The target was a DUF2007 domain-containing protein from unclassified Rickettsiales, possibly a single domain of it, with the sequence: MKILVKTNELIFLSWVKHQLNQNDINFLVFDEFISSTEGNINAFPVRVLVSENDYEKAKKLITRKESTEN

The starting binder was an antibody Fv with the sequences: VH: EVQLVESGGGLVQPGGSLRLSCAASGYTFGDYFMHWVRQAPGKGLEWVGMILPYNGLTRFNPNFKDRFTISADTSKNTAYLQMNSLRAEDTAVYYCATGGGPPFYLDYWGQGTLVTVSS VL: DIQMTQSPSSLSASVGDRVTITCKSSQSLYYSNTGKNALAWYQQKPGKAPKLLIYWASSLESGVPSRFSGSGSGTDFTLTISSLQPEDFATYYCQQGLTLPLTFGQGTKVEIK

Structure prediction before any mutation:
Amino acid sequence: MKILVKTNELIFLSWVKHQLNQNDINFLVFDEFISSTEGNINAFPVRVLVSENDYEKAKKLITRKESTEN
Amino acid sequence: EVQLVESGGGLVQPGGSLRLSCAASGYTFGDYFMHWVRQAPGKGLEWVGMILPYNGLTRFNPNFKDRFTISADTSKNTAYLQMNSLRAEDTAVYYCATGGGPPFYLDYWGQGTLVTVSS
Amino acid sequence: DIQMTQSPSSLSASVGDRVTITCKSSQSLYYSNTGKNALAWYQQKPGKAPKLLIYWASSLESGVPSRFSGSGSGTDFTLTISSLQPEDFATYYCQQGLTLPLTFGQGTKVEIK
């Protein structure tokens, strides 16, 4: 399992999960409960993990590719 | 081809309300953020807020102090900007724009709709 | 909030000139998930919506002429037009995409003389 993203912004996390689900990529989410709790004093960001086999596909889904040069 | 078409702009008096629409086509509406950006005459660009249409989550520029809300209807591929308690300084062209994230870039823009707040 | 400051506010140049526009952010735009900077450039012609030119500080959007280039990192960024053309008369905006609220520079108006 490789870390795909780290974030504490829940709208970003929601978008990442949606992209992975729409493309049938399995993922795990760590520390979501701690980070989402009101008054949370834990500084650990939420982490989304995917398998090593899925990592490059997942990264392409959520990362804007550089344009083709003309 | 991605197309975004704003509508609903017009003349409104101070204190009034107006709802803008952004009709989207050419992509999966629920899968990408929809942003509202405004530009006062002769001025720069100001981000108003955004929505993730598939689940309705929103984020706003705090400058609007809950006067504006954003919603979306995925069955109509349309986002809305509800503007309340309008002031003269809200006079602007309002654009919708779409993009993925993070980070947030605004890949496709509509042509804008003019809102004029004047007595 | 991250403040974006562009310089100059306006410029006049002749066709064929090299034009340079700078953008400074109040905080680093480095995005650790990708190792790239979250900075975009837009072109806006009078009466038209903005158009994305550059993302990731230096990546050229599809269909944008190769005379446009972006550079910089951290807090200091530059848009360059290597040989100004008549159709490049426009206002240019930088935008940070790292944190909400999204913020733009105040714009740079380029006039062809």

The site comprised a helical face bearing Ile11, Phe12, Ser14, Trp15, His18 and Gln19, the nearby Glu9 and strand residues Val5 and Lys6, and a C-terminal loop around Arg64. Initially, the heavy chain covered the helix, the light chain met the strand, and both reached the loop. Binder residues carry the prefix H: (heavy) or L: (light), target residues carry none, and numbering is sequential along each chain. All structures and changes in binding came from computation, not measurement.

## Variant 1: H:Pro102

The H:Pro102 to Gly variant was expected to bind more tightly than the starting design. The proline in CDR-H3 had packed against Phe12. Glycine only grazed Trp15, but neighbouring H:Pro103 took over the Phe12 contact, perhaps because the loop became more flexible. The edit was carried forward.

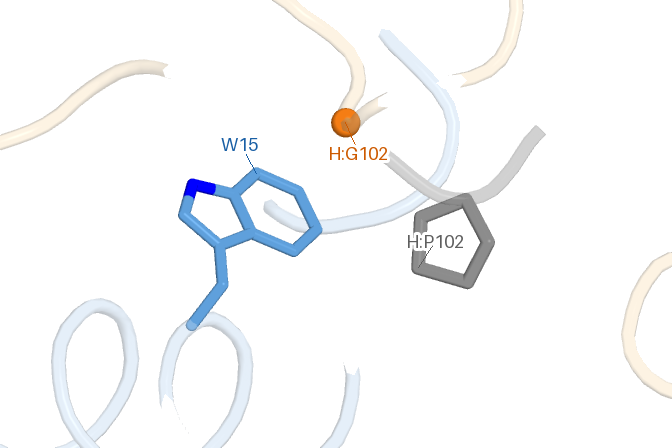
H:Pro102 to Gly near Trp15, with the old binder laid onto the new pose, the old side chain gray, the new one orange and target residues blue. Each close-up shows one of several predicted models, with close polar atoms joined by dashes; only those that persist from model to model count as bonds in the text.

## Variant 2: H:Asn55 and H:Leu57

The predicted effect of H:Asn55 to Asp with H:Leu57 to Ile was a large reduction in binding relative to the best design so far. In CDR-H2, the asparagine had hydrogen-bonded to Ser14 and the leucine had packed against Ile11. The variant could not be placed reliably, leaving open whether charge or altered branching was responsible.

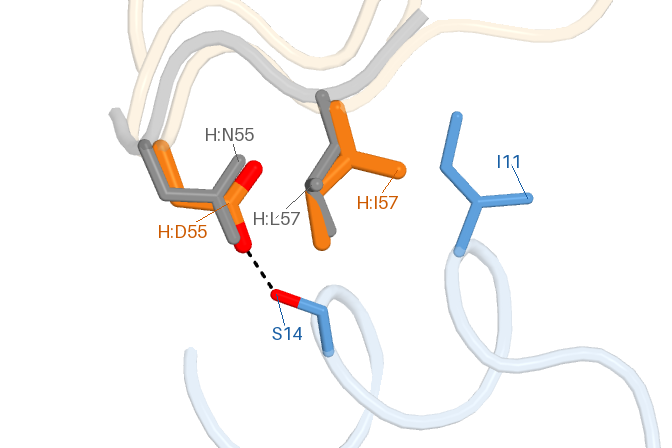
H:Asn55 to Asp and H:Leu57 to Ile, with Ile11 and Ser14.

## Variant 3: H:Tyr54 and H:Gly101

By the model's reckoning, H:Tyr54 to Arg with H:Gly101 to Ser gave a far weaker binder than the best design so far. The tyrosine had rested against His18, while the glycine had brushed Trp15, Ile62 and Arg64. No dependable pose emerged, though losing the ring or crowding CDR-H3 could have mattered.

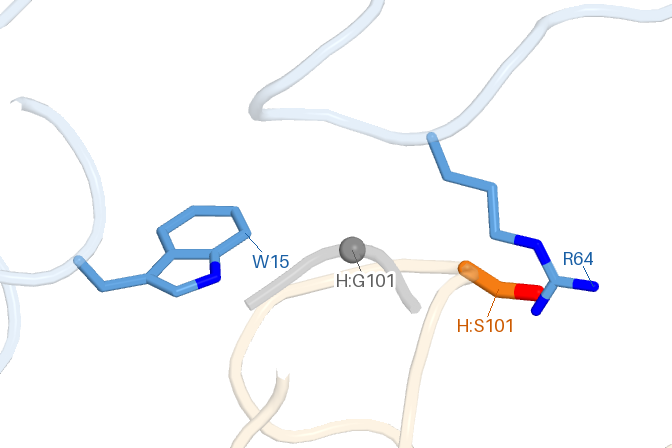
H:Gly101 to Ser near Trp15 and Arg64, with the variant laid onto the earlier design's pose.

## Variant 4: H:Asp31 and H:Asp107

With H:Asp31 to Ala and H:Asp107 to Arg installed, the binder was predicted to be greatly inferior. H:Asp31 had packed against and hydrogen-bonded to His18, its backbone bonding to Trp15 and Gln19, and H:Asp107 had formed a salt bridge with Arg64. The new pose was uncertain, but alanine lacks a polar side chain and arginine would probably repel Arg64.

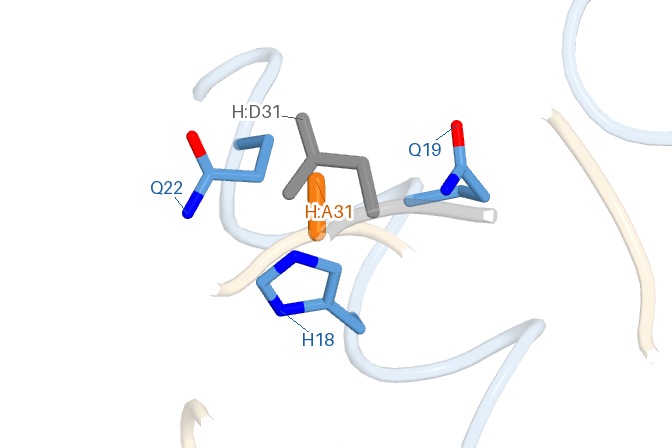
H:Asp31 to Ala, with His18, Gln19 and Gln22.

## Variant 5: H:Met50 and L:Asn33

Adding H:Met50 to Trp and L:Asn33 to Glu made predicted binding much weaker. The methionine had packed against Ile11. The asparagine had lain against Val5 and Lys6, hydrogen-bonding to the Lys6 backbone and, through its own backbone, to Lys59. Either larger residue might have fitted poorly, but there was no trustworthy structure to tell.

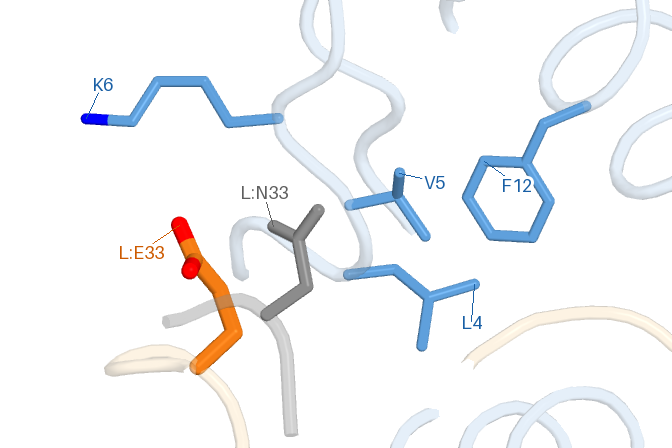
L:Asn33 to Glu, with Leu4, Val5, Lys6 and Phe12.

## Variant 6: H:Leu52

Against the best design so far, H:Leu52 to Phe roughly tied on predicted affinity. The ring kept leucine's packing against Ile11, Ser14 and Trp15 and also reached His18. This CDR-H2 position apparently had room for a larger hydrophobic group without profiting from it, and leucine was retained.

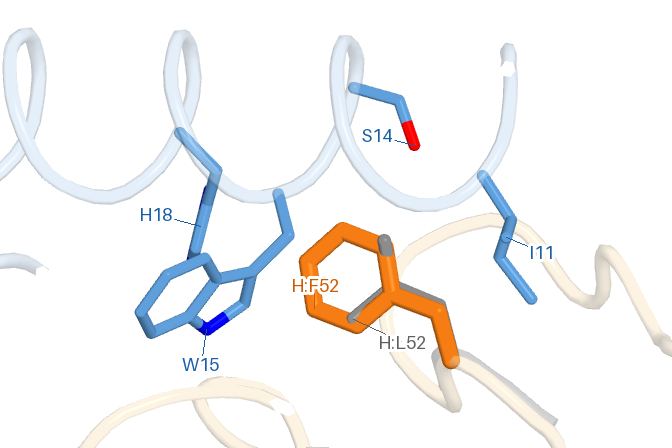
H:Leu52 to Phe, with Ile11, Ser14, Trp15 and His18.

## Variant 7: H:Asp31 and L:Tyr31

The variant combining H:Asp31 to Asn and L:Tyr31 to Asp was expected to bind more tightly than the best design so far. Asparagine preserved the contacts with Trp15, His18 and Gln19, suggesting that they needed no negative charge. The tyrosine had only skimmed Phe12, and its replacement made no lasting contact.

The pose shifted, so that H:Pro103 left Phe12 while L:Trp56 settled against Thr63, Arg64 and Glu66. This new packing may explain the gain, although neither edit could be credited separately. Both were carried forward.

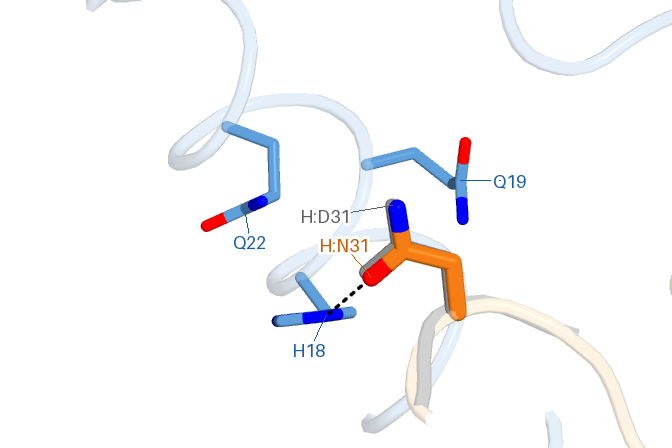
H:Asp31 to Asn, with His18, Gln19 and Gln22.

## Variant 8: L:Asn33

The computed effect of L:Asn33 to Phe was a reduction in binding. The ring packed against Leu4, Val5 and Ile62, but the hydrogen bonds to Lys6 and Lys59 disappeared. H:Tyr105 and L:Tyr55 also left Arg64, and L:Tyr55 lost its bond to the Lys65 backbone. Hydrophobic packing seemed a poor substitute for a compact amide at the strand.

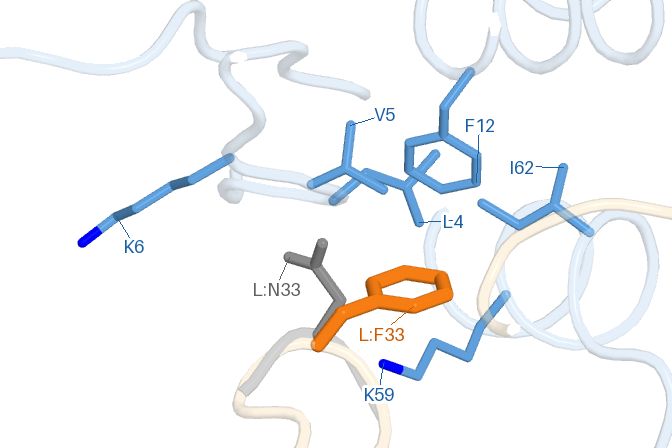
L:Asn33 to Phe, with Leu4, Val5, Lys6, Phe12, Lys59 and Ile62.

## Variant 9: H:Phe33 and H:Gly102

The model judged H:Phe33 to Tyr with H:Gly102 to Leu a weaker binder than the best design so far. Tyrosine kept the packing on Ile11 and Trp15, and leucine packed against Phe12, which glycine had only grazed. H:Leu52 and H:Phe104 gained contact with Ile11, but L:Tyr55 lost its Lys65 backbone bond and L:Trp56 left Glu66. Extra packing on the helix may have come at the loop's expense.

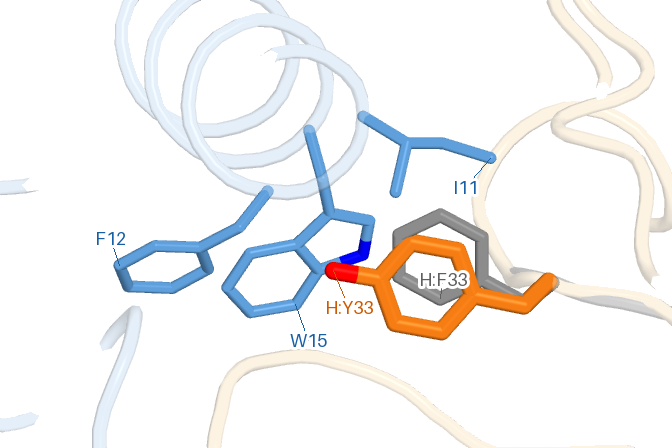
H:Phe33 to Tyr, with Ile11, Phe12 and Trp15.

## Variant 10: L:Leu60

With L:Leu60 to Trp installed, the binder was predicted to be about equivalent. Leucine had scarcely met Ser67, whereas tryptophan packed against Asn70; elsewhere, H:Tyr54 gained a bond to the Ser14 backbone. Contact with the target's last residue, which is probably mobile, seemed to offer little, and the edit was not kept.

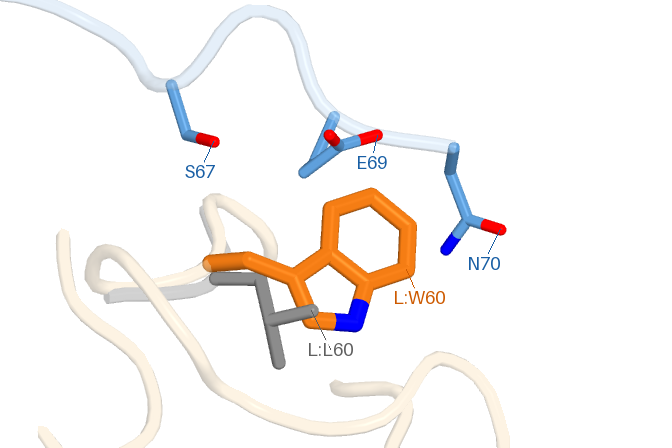
L:Leu60 to Trp, with Ser67, Glu69 and Asn70.

## Variant 11: H:Arg59

Introducing H:Arg59 to His made computed binding far weaker. Arginine had formed a salt bridge with Glu9 while packing against Ile11. The variant had no credible pose, but histidine, being shorter and mostly neutral, was probably unable to fill both roles.

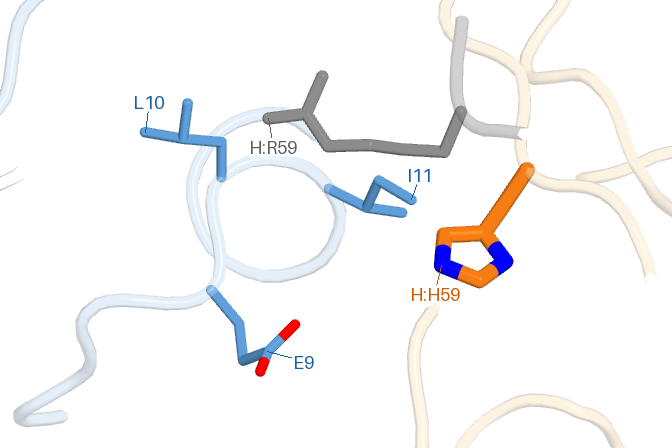
H:Arg59 to His, with Glu9, Leu10 and Ile11.

## Variant 12: H:Asn31 and H:Tyr32

Against the best design so far, H:Asn31 to Glu with H:Tyr32 to Phe lost on predicted affinity. Glutamate kept asparagine's contacts and added a side-chain hydrogen bond to Gln19, while either ring at H:32 only brushed Trp15. H:Tyr54 also gained a bond to the Ser14 backbone. These contacts did not explain the loss.

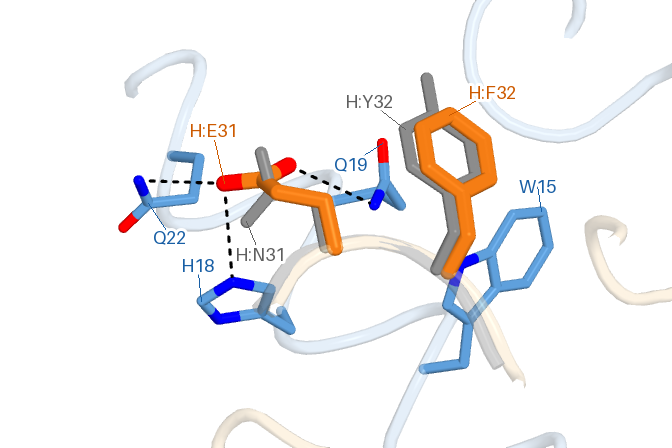
H:Asn31 to Glu and H:Tyr32 to Phe, with Trp15, His18, Gln19 and Gln22.

## Variant 13: H:Gly100 and H:Asp107

The variant carrying H:Gly100 to Arg and H:Asp107 to His was expected to bind far more weakly. Glycine had lightly touched Trp15, whereas arginine lay against Arg64, Lys65 and Glu66. Histidine lost the Arg64 salt bridge and found no stable partner. In the shifted pose, H:Asn31 no longer packed on His18 and H:Tyr105 left Arg64. Exchanging negative for positive charge near Arg64 was a plausible cause.

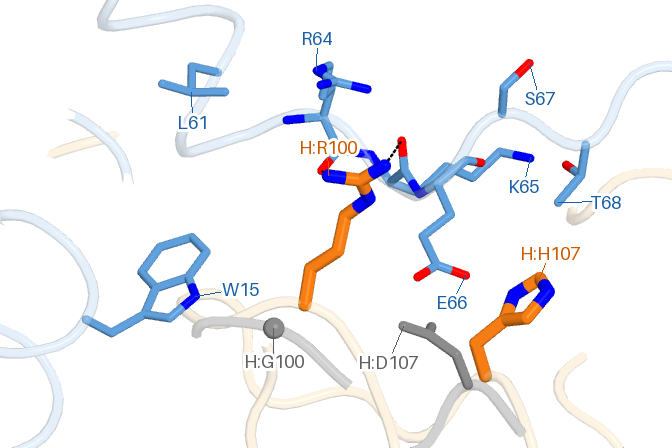
H:Gly100 to Arg and H:Asp107 to His, with Trp15, Leu61 and the loop from Arg64 to Thr68.

## Variant 14: H:Phe33 and H:Asp107

The modelled effect of H:Phe33 to Ile with H:Asp107 to Ser was a large reduction in binding. Isoleucine kept Ile11 but lost Trp15, and serine gave up the Arg64 salt bridge, merely grazing Lys65. The pose moved, bringing H:Tyr32 onto Glu66 and Ser67 and taking H:Tyr105 and L:Tyr55 off Arg64. The hold on both helix and loop appeared to suffer.

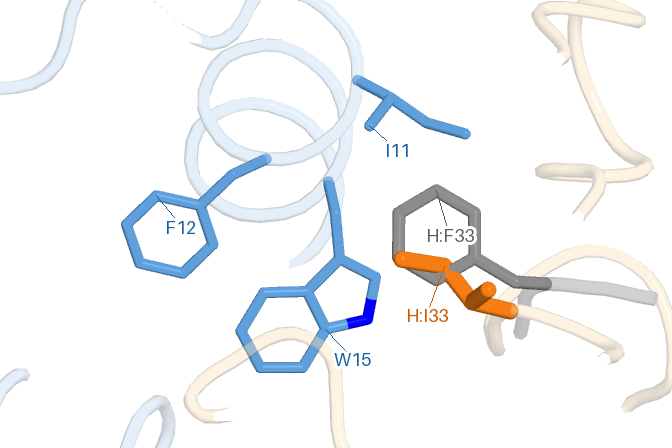
H:Phe33 to Ile, with Ile11, Phe12 and Trp15.

## Variant 15: L:Tyr55

By the model's reckoning, L:Tyr55 to Trp bound about as well as the best design so far. This framework tyrosine had packed against Arg64 and Glu66 and hydrogen-bonded to the backbone of Lys65 and Ser67. Tryptophan kept only the Arg64 packing, suggesting that an aromatic surface there could suffice without those bonds. Tyrosine was retained.

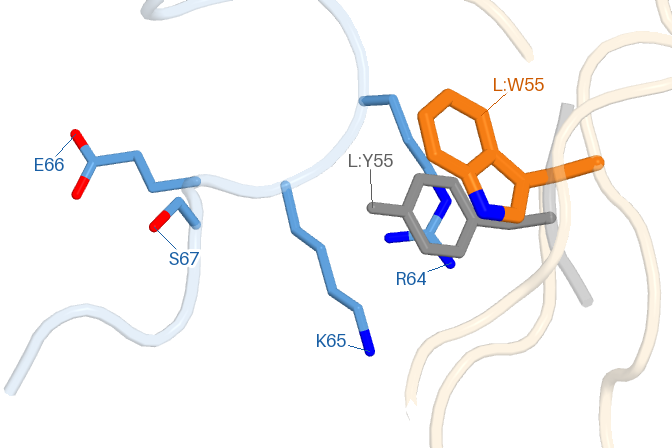
L:Tyr55 to Trp, with Arg64, Lys65, Glu66 and Ser67.

## Variant 16: H:Asn31 and H:Leu52

With H:Asn31 to Thr and H:Leu52 to Pro installed, the binder was predicted to be much inferior. Asparagine had engaged Trp15, His18 and Gln19, and leucine had packed against Ser14 and Trp15. No convincing pose was found, though threonine may have fallen short of His18, or proline may have distorted CDR-H2.

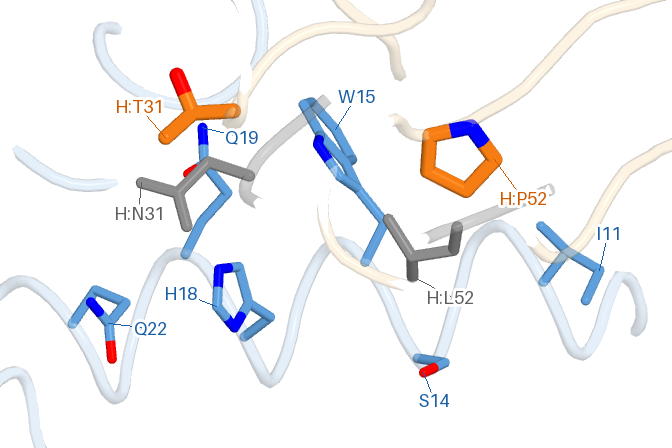
H:Asn31 to Thr and H:Leu52 to Pro, with Ile11, Ser14, Trp15, His18, Gln19 and Gln22.

## Variant 17: H:Phe33

Adding H:Phe33 to Ser made predicted binding far weaker. The CDR-H1 ring had spanned Ile11 and Trp15, whereas serine held no persistent contact. As the pose shifted, H:Leu52 moved from Ser14 and Trp15 to Ile11, and H:Asn31 stopped packing on His18. New bonds from H:Tyr54 to the helix backbone did not compensate, suggesting that the ring anchored its neighbours.

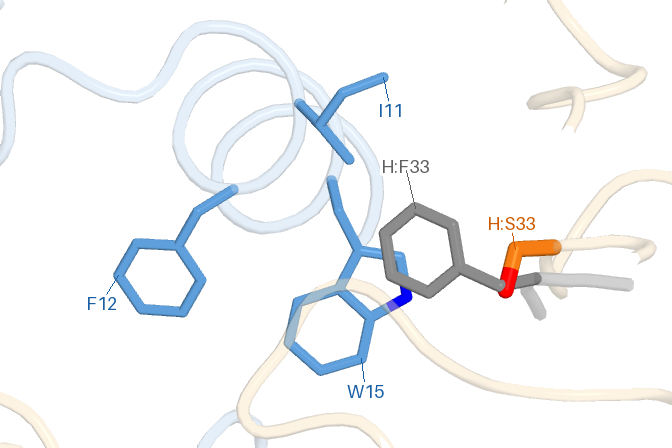
H:Phe33 to Ser, with Ile11, Phe12 and Trp15.

## The final design

The best design overall was variant 7, carrying H:Pro102 to Gly, H:Asp31 to Asn and L:Tyr31 to Asp. It was predicted to bind far better than the starting design, and its interface was modelled with moderate confidence.

Its sequences were: VH: EVQLVESGGGLVQPGGSLRLSCAASGYTFGNYFMHWVRQAPGKGLEWVGMILPYNGLTRFNPNFKDRFTISADTSKNTAYLQMNSLRAEDTAVYYCATGGGGPFYLDYWGQGTLVTVSS VL: DIQMTQSPSSLSASVGDRVTITCKSSQSLYDSNTGKNALAWYQQKPGKAPKLLIYWASSLESGVPSRFSGSGSGTDFTLTISSLQPEDFATYYCQQGLTLPLTFGQGTKVEIK

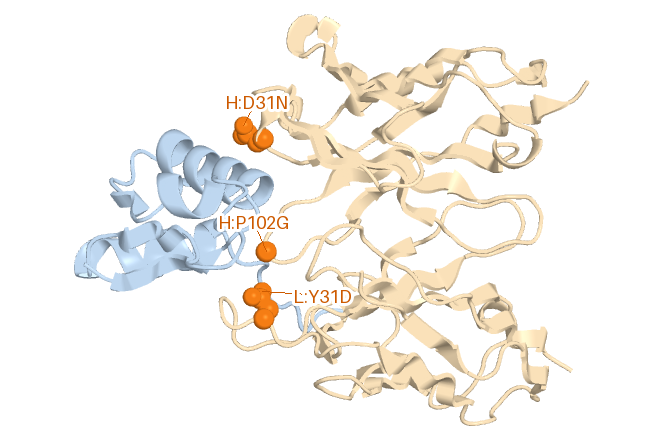
The whole final complex, with the target pale blue, the binder pale orange and side chains that differ from the start as orange spheres.

## What the target wanted

On the helix, the predictions favored hydrophobic cover for Ile11 and Trp15, centred on an aromatic ring at H:33, with leucine or phenylalanine at H:52. H:Arg59 supplied a long, positive side chain for Glu9, and glycine was preferred to proline at H:102. The best design also kept H:Met50 and H:Leu57 on Ile11, H:Asn55 at Ser14, and H:Asn31 and H:Tyr54 at His18, although these were altered only in pairs of edits.

At the strand, the predictions favored a small hydrogen-bonding amide at L:33. Around Arg64, they favored acidic partners (H:Asp107 and L:Glu61) and aromatic packing (H:Tyr105, L:Trp56, and tyrosine or tryptophan at L:55). Every variant lacking H:Asp107 fared far worse, though each carried a second edit.

The predictions argued against shrinking H:Phe33, replacing H:Arg59 with histidine, putting a bulky ring at L:33, and removing negative charge beside Arg64. Larger side chains at H:52 and L:60 reached new target residues without improving predicted binding.